# Substitutions in a minibinder against a PAAR domain

The target is a PAAR domain-containing protein from Gammaproteobacteria, and the sequence used may be just one domain of it. Its binding site is formed by short strands and neighbouring loops.

Target sequence: MPALTCLGDATTHGGKVISATSTMYVEGVQVALVGDSVSCPLHGSNHIQQGDPTVFDNGVQVVVHDCVCECGCKVISFRNEMVD

Starting minibinder, 93 residues: EAFLAGLPESLRRVYHAFFDDFRERDPRVAELFREMFRRVTREESERRQRAIFEEMARGVSSPALLTSFTTAFEVTQMALRSEARRAARLAHQ

This is the structural model for those sequences.
Amino acid sequence: MPALTCLGDATTHGGKVISATSTMYVEGVQVALVGDSVSCPLHGSNHIQQGDPTVFDNGVQVVVHDCVCECGCKVISFRNEMVD
Amino acid sequence: EAFLAGLPESLRRVYHAFFDDFRERDPRVAELFREMFRRVTREESERRQRAIFEEMARGVSSPALLTSFTTAFEVTQMALRSEARRAARLAHQ
């Protein structure tokens, strides 16, 4: 199971995931979907472009570790080994 | 990287994501991150982990790279705490 990306997860450019619109949670933190927003100190707020092609929430791909954002940064996730 | 072999997968993922990003931006910062990560993940004291970060961060002069370097340290600490919590839960099963 890939590491699911959650609200507040960091990006490689020092930003973070600032919205999460899924119905899924890991350790009580909401999981992000493709199209959710990130902050970026270098490029300003933008959106997550990539998700896992095999994991969906209501027809929208779920974001996982290393998925790319519009600005070229990647999300960093580490919680996927926790059971909720 | 031989030092990664003993680390949980979550920590290896954090390392590779940041190292690859730094390598594309400034190979010297990538090497500073590698050393900082190696030392921090072997250190149990968060006070000493921060001291290692502060020492290594003095070598990062670019504000943008320093922001990323600082975030990389913070994420490393969060991942270490997450792994410690996981280990504690498994010990109680």

Every structure and outcome here is computed, and none is measured.

The starting binder meets the target through helices 1 and 4. On helix 1, Ser10 contacts target Phe78, Arg13 contacts target His65, and Phe18 and Asp21 lie against target Thr12. Helix 4 runs from target Pro41 past Thr12 and Gly14 to Phe78. Each trial modifies the baseline, meaning the best design so far.

## Trial 1

With Gly6Phe and His92Gln applied, predicted binding is about the same. Neither loop position 6 nor position 92 on helix 4 holds a steady target contact, before or after. Binder Ala64 settles against target Leu42 without evident benefit, and the baseline stays.

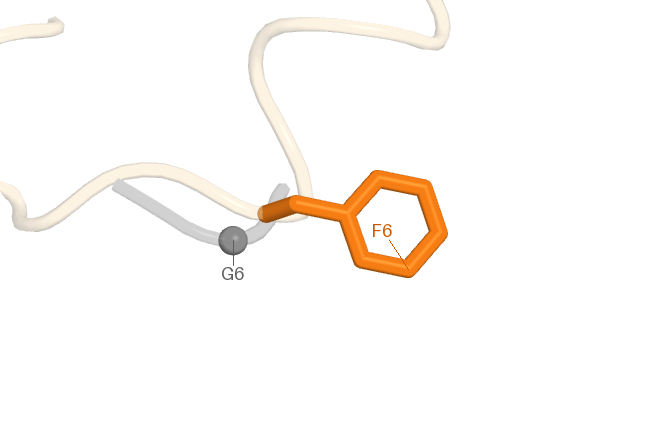
Gly6Phe, with the old side chain gray and the new one orange; target residues, blue in close-ups, are too distant to appear. Only one of the repeated predictions is pictured each time, with dashes for its possible hydrogen bonds; some don't hold up in repeat predictions, and the text doesn't count them.

## Trial 2

Consider Arg13His, Phe18His, Thr67Lys and Val75Met. Together they hurt predicted binding severely, and the variant cannot be placed reliably on the target. In the baseline, binder Arg13 meets target His65, Phe18 covers target Thr12 and Ile76, Thr67 touches target Pro41, and Val75 grazes the surface. Disturbing both helices may explain the loss, but no single cause is isolated. All are dropped.

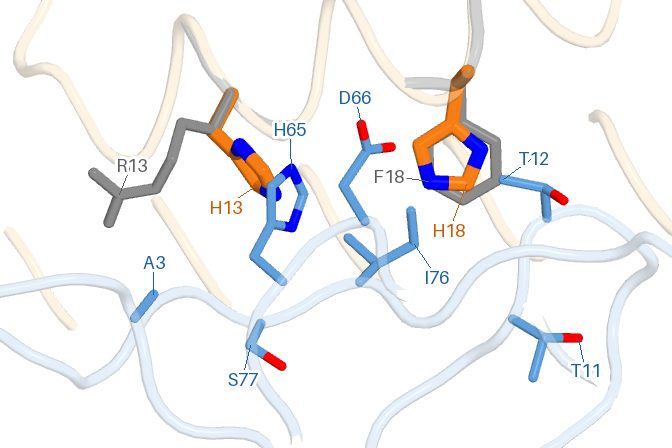
Arg13His and Phe18His laid onto the baseline pose, with target residues including Thr12, His65 and Ile76.

## Trial 3

The Glu9Tyr and Asp21Gly variant's predicted affinity sinks far below the baseline, which stays. No dependable complex emerges. Binder Glu9 has no steady contact to lose, whereas Asp21 rests against target Thr12. Glycine removes that side chain and may loosen helix 1, making it the likelier cause.

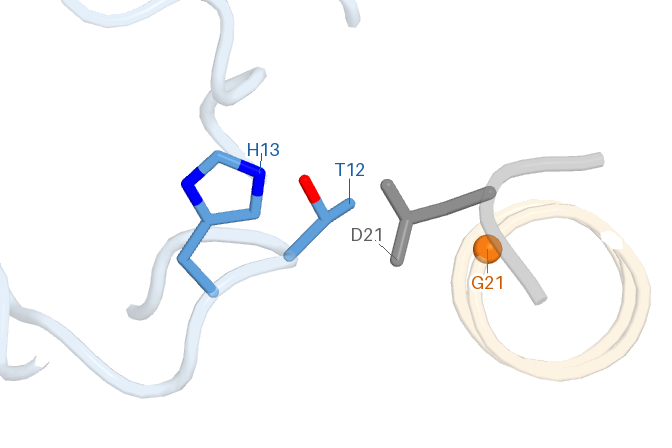
Asp21Gly beside target Thr12 and His13.

## Trial 4

With Ser82Arg and Arg86His applied, modelled binding is roughly maintained. On helix 4, Arg82 keeps serine's contact with target Phe78 and forms a salt bridge to target Glu27, while His86 reaches target Met82. However, Arg82 also lies against the like-charged target Arg79, and binder Ser10 leaves target Phe78. Gains and costs may cancel, and neither substitution is kept.

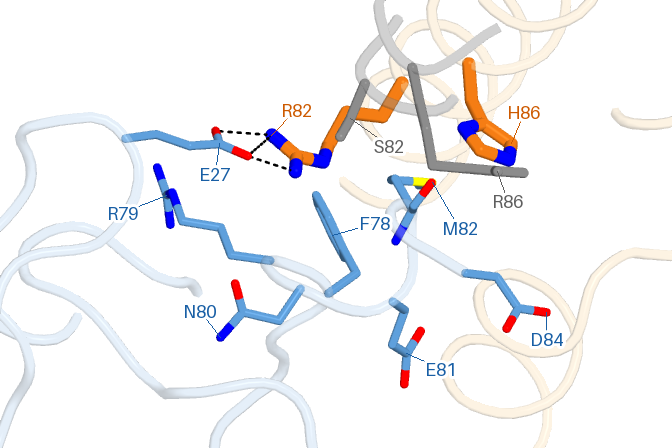
Ser82Arg and Arg86His with target residues including Glu27, Phe78, Arg79 and Met82.

## Trial 5

Consider Phe18Ile and Ala64Met. They hurt predicted binding and are dropped. On helix 1, Ile18 retains target Ile76 but loses Thr12, and binder Ser68 loses its hydrogen bond to the Thr12 backbone. Met64 makes fuller contact with target Leu42, and binder Ser82 bonds to target Glu27, without compensating. The phenyl ring plausibly spans a patch that the shorter, branched isoleucine cannot.

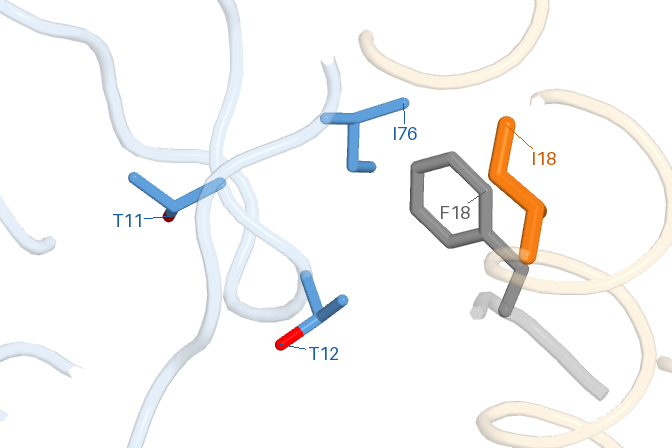
Phe18Ile near target Thr11, Thr12 and Ile76.

## Trial 6

The Asp21Asn and Arg89Tyr variant's computed affinity falls below the baseline, which stays. Late in helix 4, Tyr89 lies against target Met82, which arginine only brushes, and hydrogen-bonds to the target Val83 backbone. Binder Ser82 and Arg85 also engage target Glu27. Asn21 still touches target Thr12, so the contacts do not explain the decline, though the lost negative charge may matter.

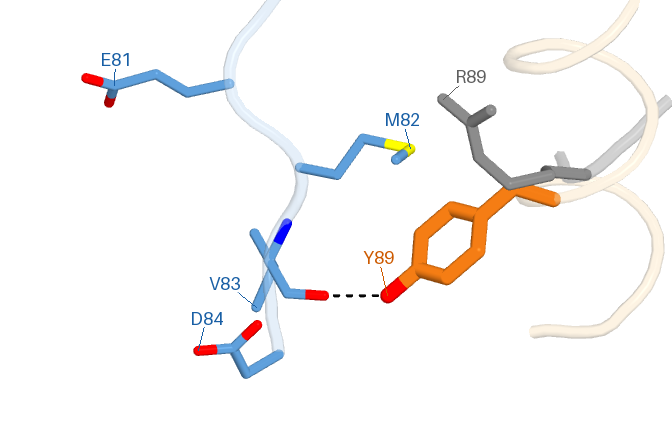
Arg89Tyr beside target Glu81, Met82, Val83 and Asp84.

## Trial 7

With Glu9Trp, Ala17Glu, Ala79Ile and Glu83Gln applied, predicted binding is greatly reduced, and the binder's placement becomes uncertain. Binder Ala17 sits just off target Thr12, His65, Asp66 and Ile76, so glutamate could crowd the site and repel Asp66. Isoleucine adds bulk where Ala79 meets target Phe78, while positions 9 and 83 have no steady baseline contacts. None is kept.

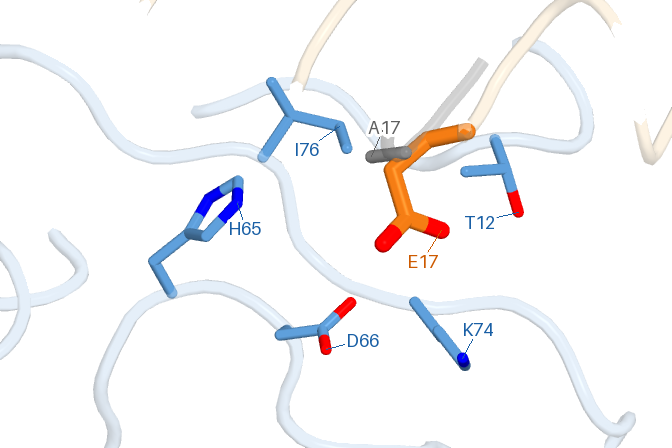
Ala17Glu among target Thr12, His65, Asp66, Lys74 and Ile76.

## Trial 8

Take Asp21Asn with Ser68Trp. The pair sharply weakens predicted binding, leaves no trustworthy bound arrangement, and is dropped. On helix 4, the small Ser68 hydrogen-bonds to the target Thr12 backbone, where tryptophan probably cannot fit. The milder loss with Asp21Asn in trial 6 suggests that tryptophan adds damage, although the partner substitutions differ.

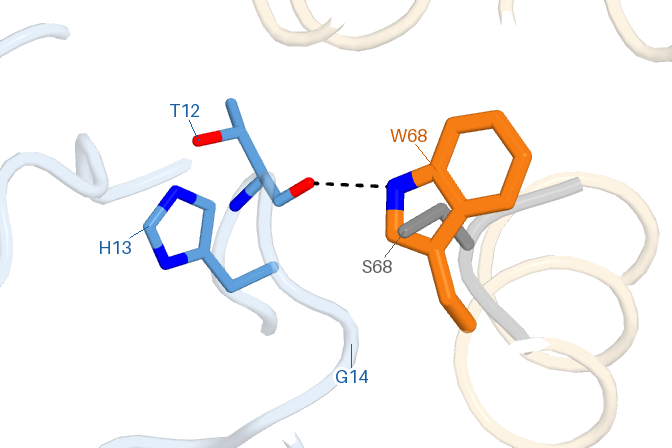
Ser68Trp beside target Thr12, His13 and Gly14.

## Trial 9

The Glu9Asn and Ala64Tyr variant's predicted affinity rises above the baseline. Early in helix 4, Tyr64 rests against target Leu42, which alanine only skims, plausibly burying more nonpolar surface. Asn9 has no steady contact, but nearby binder Arg13 gains contact with target Ala3 and hydrogen bonds to the backbones of target Ser77 and Arg79. Binder Ser10 and Ala79 ease away from target Phe78. Either substitution could be responsible, and both enter the baseline.

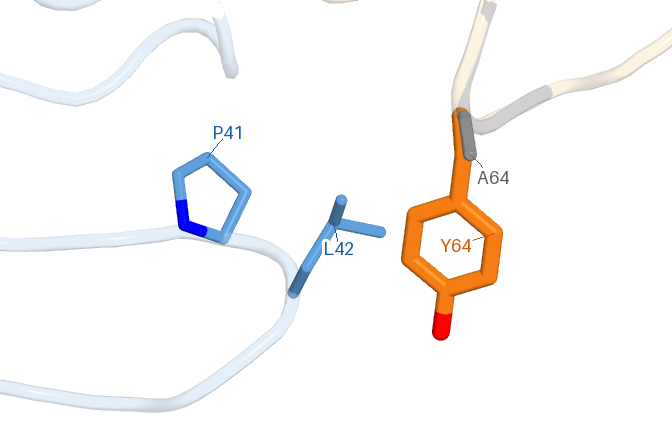
Ala64Tyr near target Pro41 and Leu42.

## Trial 10

With Asp21Thr and Tyr64Leu applied, binding is predicted to drop steeply. Thr21 still meets target Thr12 and Leu64 still meets target Leu42, so the contacts leave the loss unexplained. It does fit the earlier losses when binder Asp21 is replaced. The baseline stays.

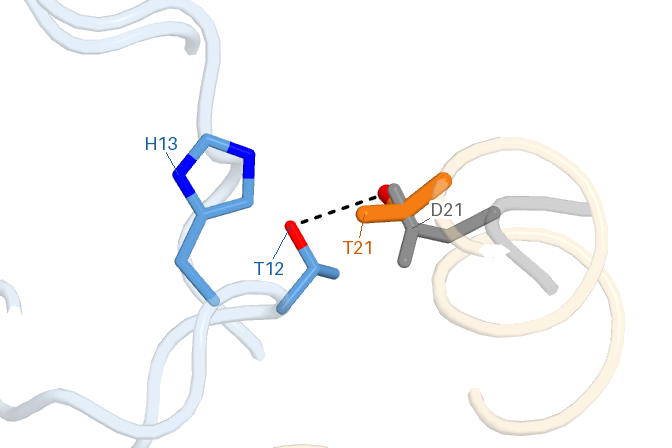
Asp21Thr beside target Thr12 and His13.

## Trial 11

Consider Arg13Gln and Asp21Tyr. They badly hurt modelled binding and are dropped. Gln13 keeps touching target His65 but loses target Ala3 and the hydrogen bonds to target His65, Ser77 and Arg79. Glutamine probably lacks the reach and donor groups of arginine. Tyr21 touches target His13 as well as Thr12, but removes the carboxylate, so both changes may contribute.

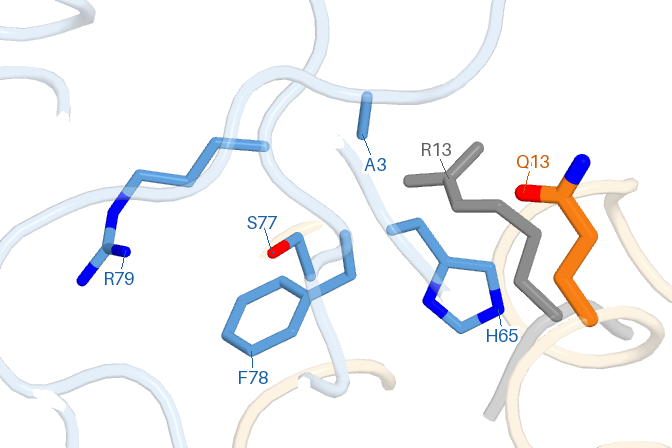
Arg13Gln with target Ala3, His65, Ser77, Phe78 and Arg79.

## Trial 12

The Val14Met and Arg86Phe variant's expected affinity sinks far below the baseline, which stays. On helix 1, position 14 shifts its glancing contacts from target Ile76 and Phe78 to His65 and Ile76. On helix 4, Phe86 gives up arginine's contact with target Asn80 and only brushes target Met82. These modest changes hardly explain so large a loss.

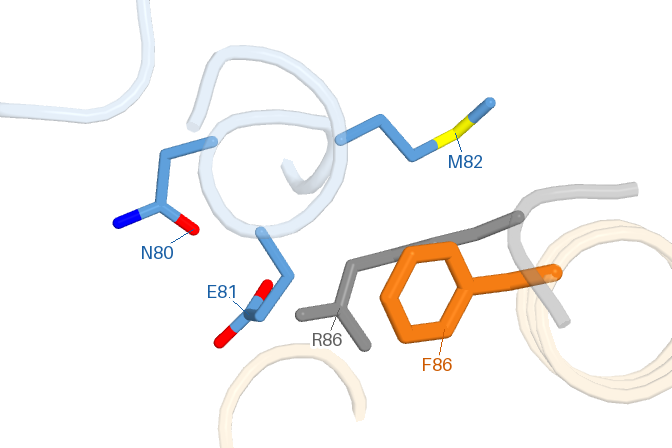
Arg86Phe near target Asn80, Glu81 and Met82.

## Trial 13

With Gln49Arg, Ser61Arg, Tyr64Glu and Thr70Ser applied, predicted binding is enhanced, and all four enter the baseline. Glu64 keeps the contact with target Leu42, presumably through its methylene groups, so an aromatic ring seems unnecessary. Binder positions 49 on helix 3, 61 in a loop and 70 on helix 4 make no steady target contact before or after. The contacts do not reveal the source of the gain.

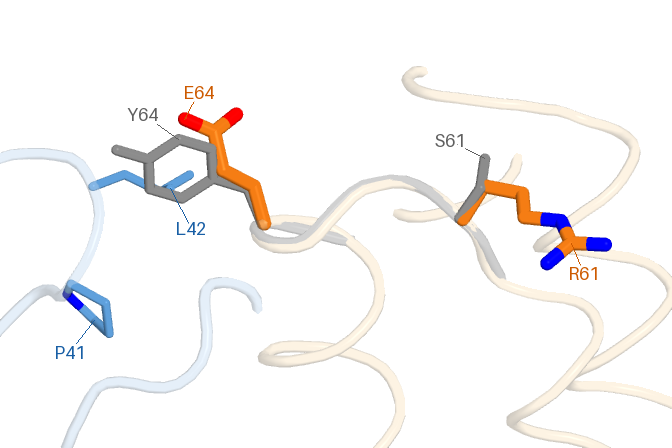
Tyr64Glu and Ser61Arg with target Pro41 and Leu42.

## Trial 14

Take Ala17Ser with Met78Arg. They help predicted binding, and both enter the baseline. Where alanine only grazes the target, Ser17 hydrogen-bonds to target His65 and Asp66, adding a hydroxyl with little bulk. On helix 4, Arg78 preserves methionine's contact with target Phe78 and bonds to the target Gly8 backbone. The new bonds appear to outweigh its nearness to the positive target Arg79, though neither substitution is tested alone.

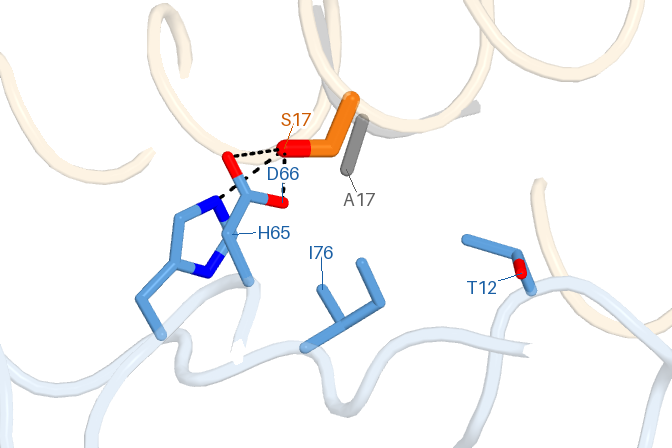
Ala17Ser among target Thr12, His65, Asp66 and Ile76.

## Trial 15

The Arg13Asp and Arg25His variant's computed affinity falls far below the baseline, which stays. The short, acidic Asp13 still touches target His65 but loses target Ala3 and the hydrogen bonds to target His65 and Arg79. Binder position 25 remains peripheral. Binder Arg78 also loses its bond to target Gly8, while Ala79 regains target Phe78. As in trial 11, losing arginine's reach is a plausible cause.

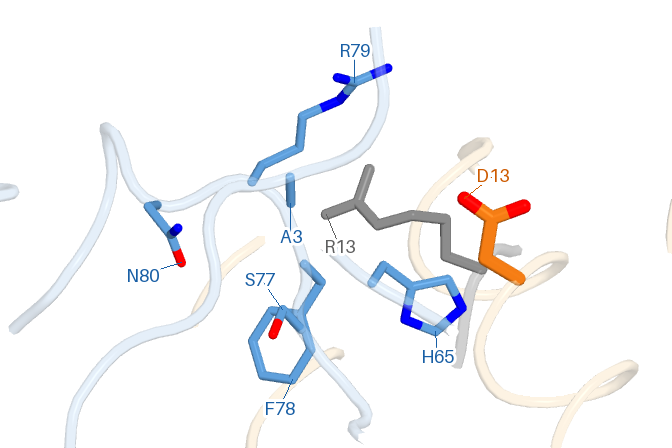
Arg13Asp with target residues including Ala3, His65 and Arg79.

## Trial 16

With Arg49Gln and Ala79Val applied, predicted binding is greatly reduced, and neither is kept. Val79 presses on target Phe78, which alanine only skims, while binder Ser82 loses that ring and Arg78 loses its bond to target Gly8. The branched valine may displace helix 4. Position 49 has no steady contact, but its reversal of a trial 13 substitution could also contribute.

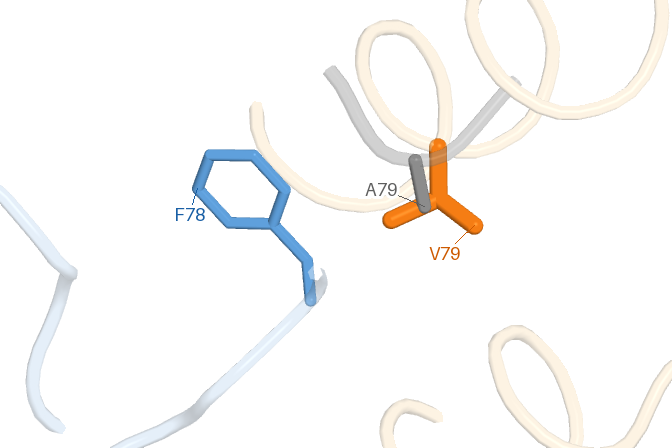
Ala79Val beside target Phe78.

## The resulting design

The best design comes from trial 14. It carries Glu9Asn, Ala17Ser, Gln49Arg, Ser61Arg, Ala64Glu, Thr70Ser and Met78Arg relative to the start. Its predicted binding is far better, and its interface is modelled with confidence.

Final sequence: EAFLAGLPNSLRRVYHSFFDDFRERDPRVAELFREMFRRVTREESERRRRAIFEEMARGVRSPELLTSFSTAFEVTQRALRSEARRAARLAHQ

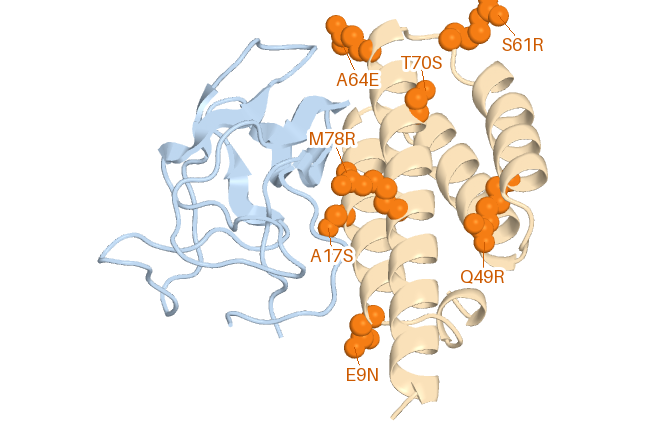
The final complex, with the target pale blue, the binder pale orange and side chains that differ from the start as orange spheres.

## What this target wants

Because substitutions come in groups, preferences at single positions are inferences. On helix 1, the predictions favor a long hydrogen-bond donor, Arg13, reaching target His65 and the Arg79 backbone. They also favor a small hydroxyl at 17 for target His65 and Asp66, and an aromatic Phe18 across target Thr12 and Ile76. Acidic Asp21 touches target Thr12 and, in the final design, hydrogen-bonds to target His13; every variant replacing it fares worse.

On helix 4, they favor a small Ser68 bonded to the target Thr12 backbone, with Thr67 and Thr71 retained against target Pro41 and Gly14. Position 64 accepts tyrosine or glutamate against target Leu42, although that contact alone guarantees no gain. Around target Phe78, the favored arrangement is a long binder Arg78 that also reaches target Gly8, a small Ala79, and Ser82, where arginine appears tolerated.

The predictions argue against shortening binder Arg13, replacing Phe18 or Asp21, placing an acid at 17, or adding bulk at 68 or 79. Extra contacts near target Glu27 and Met82 bring no net predicted benefit in the combinations tried.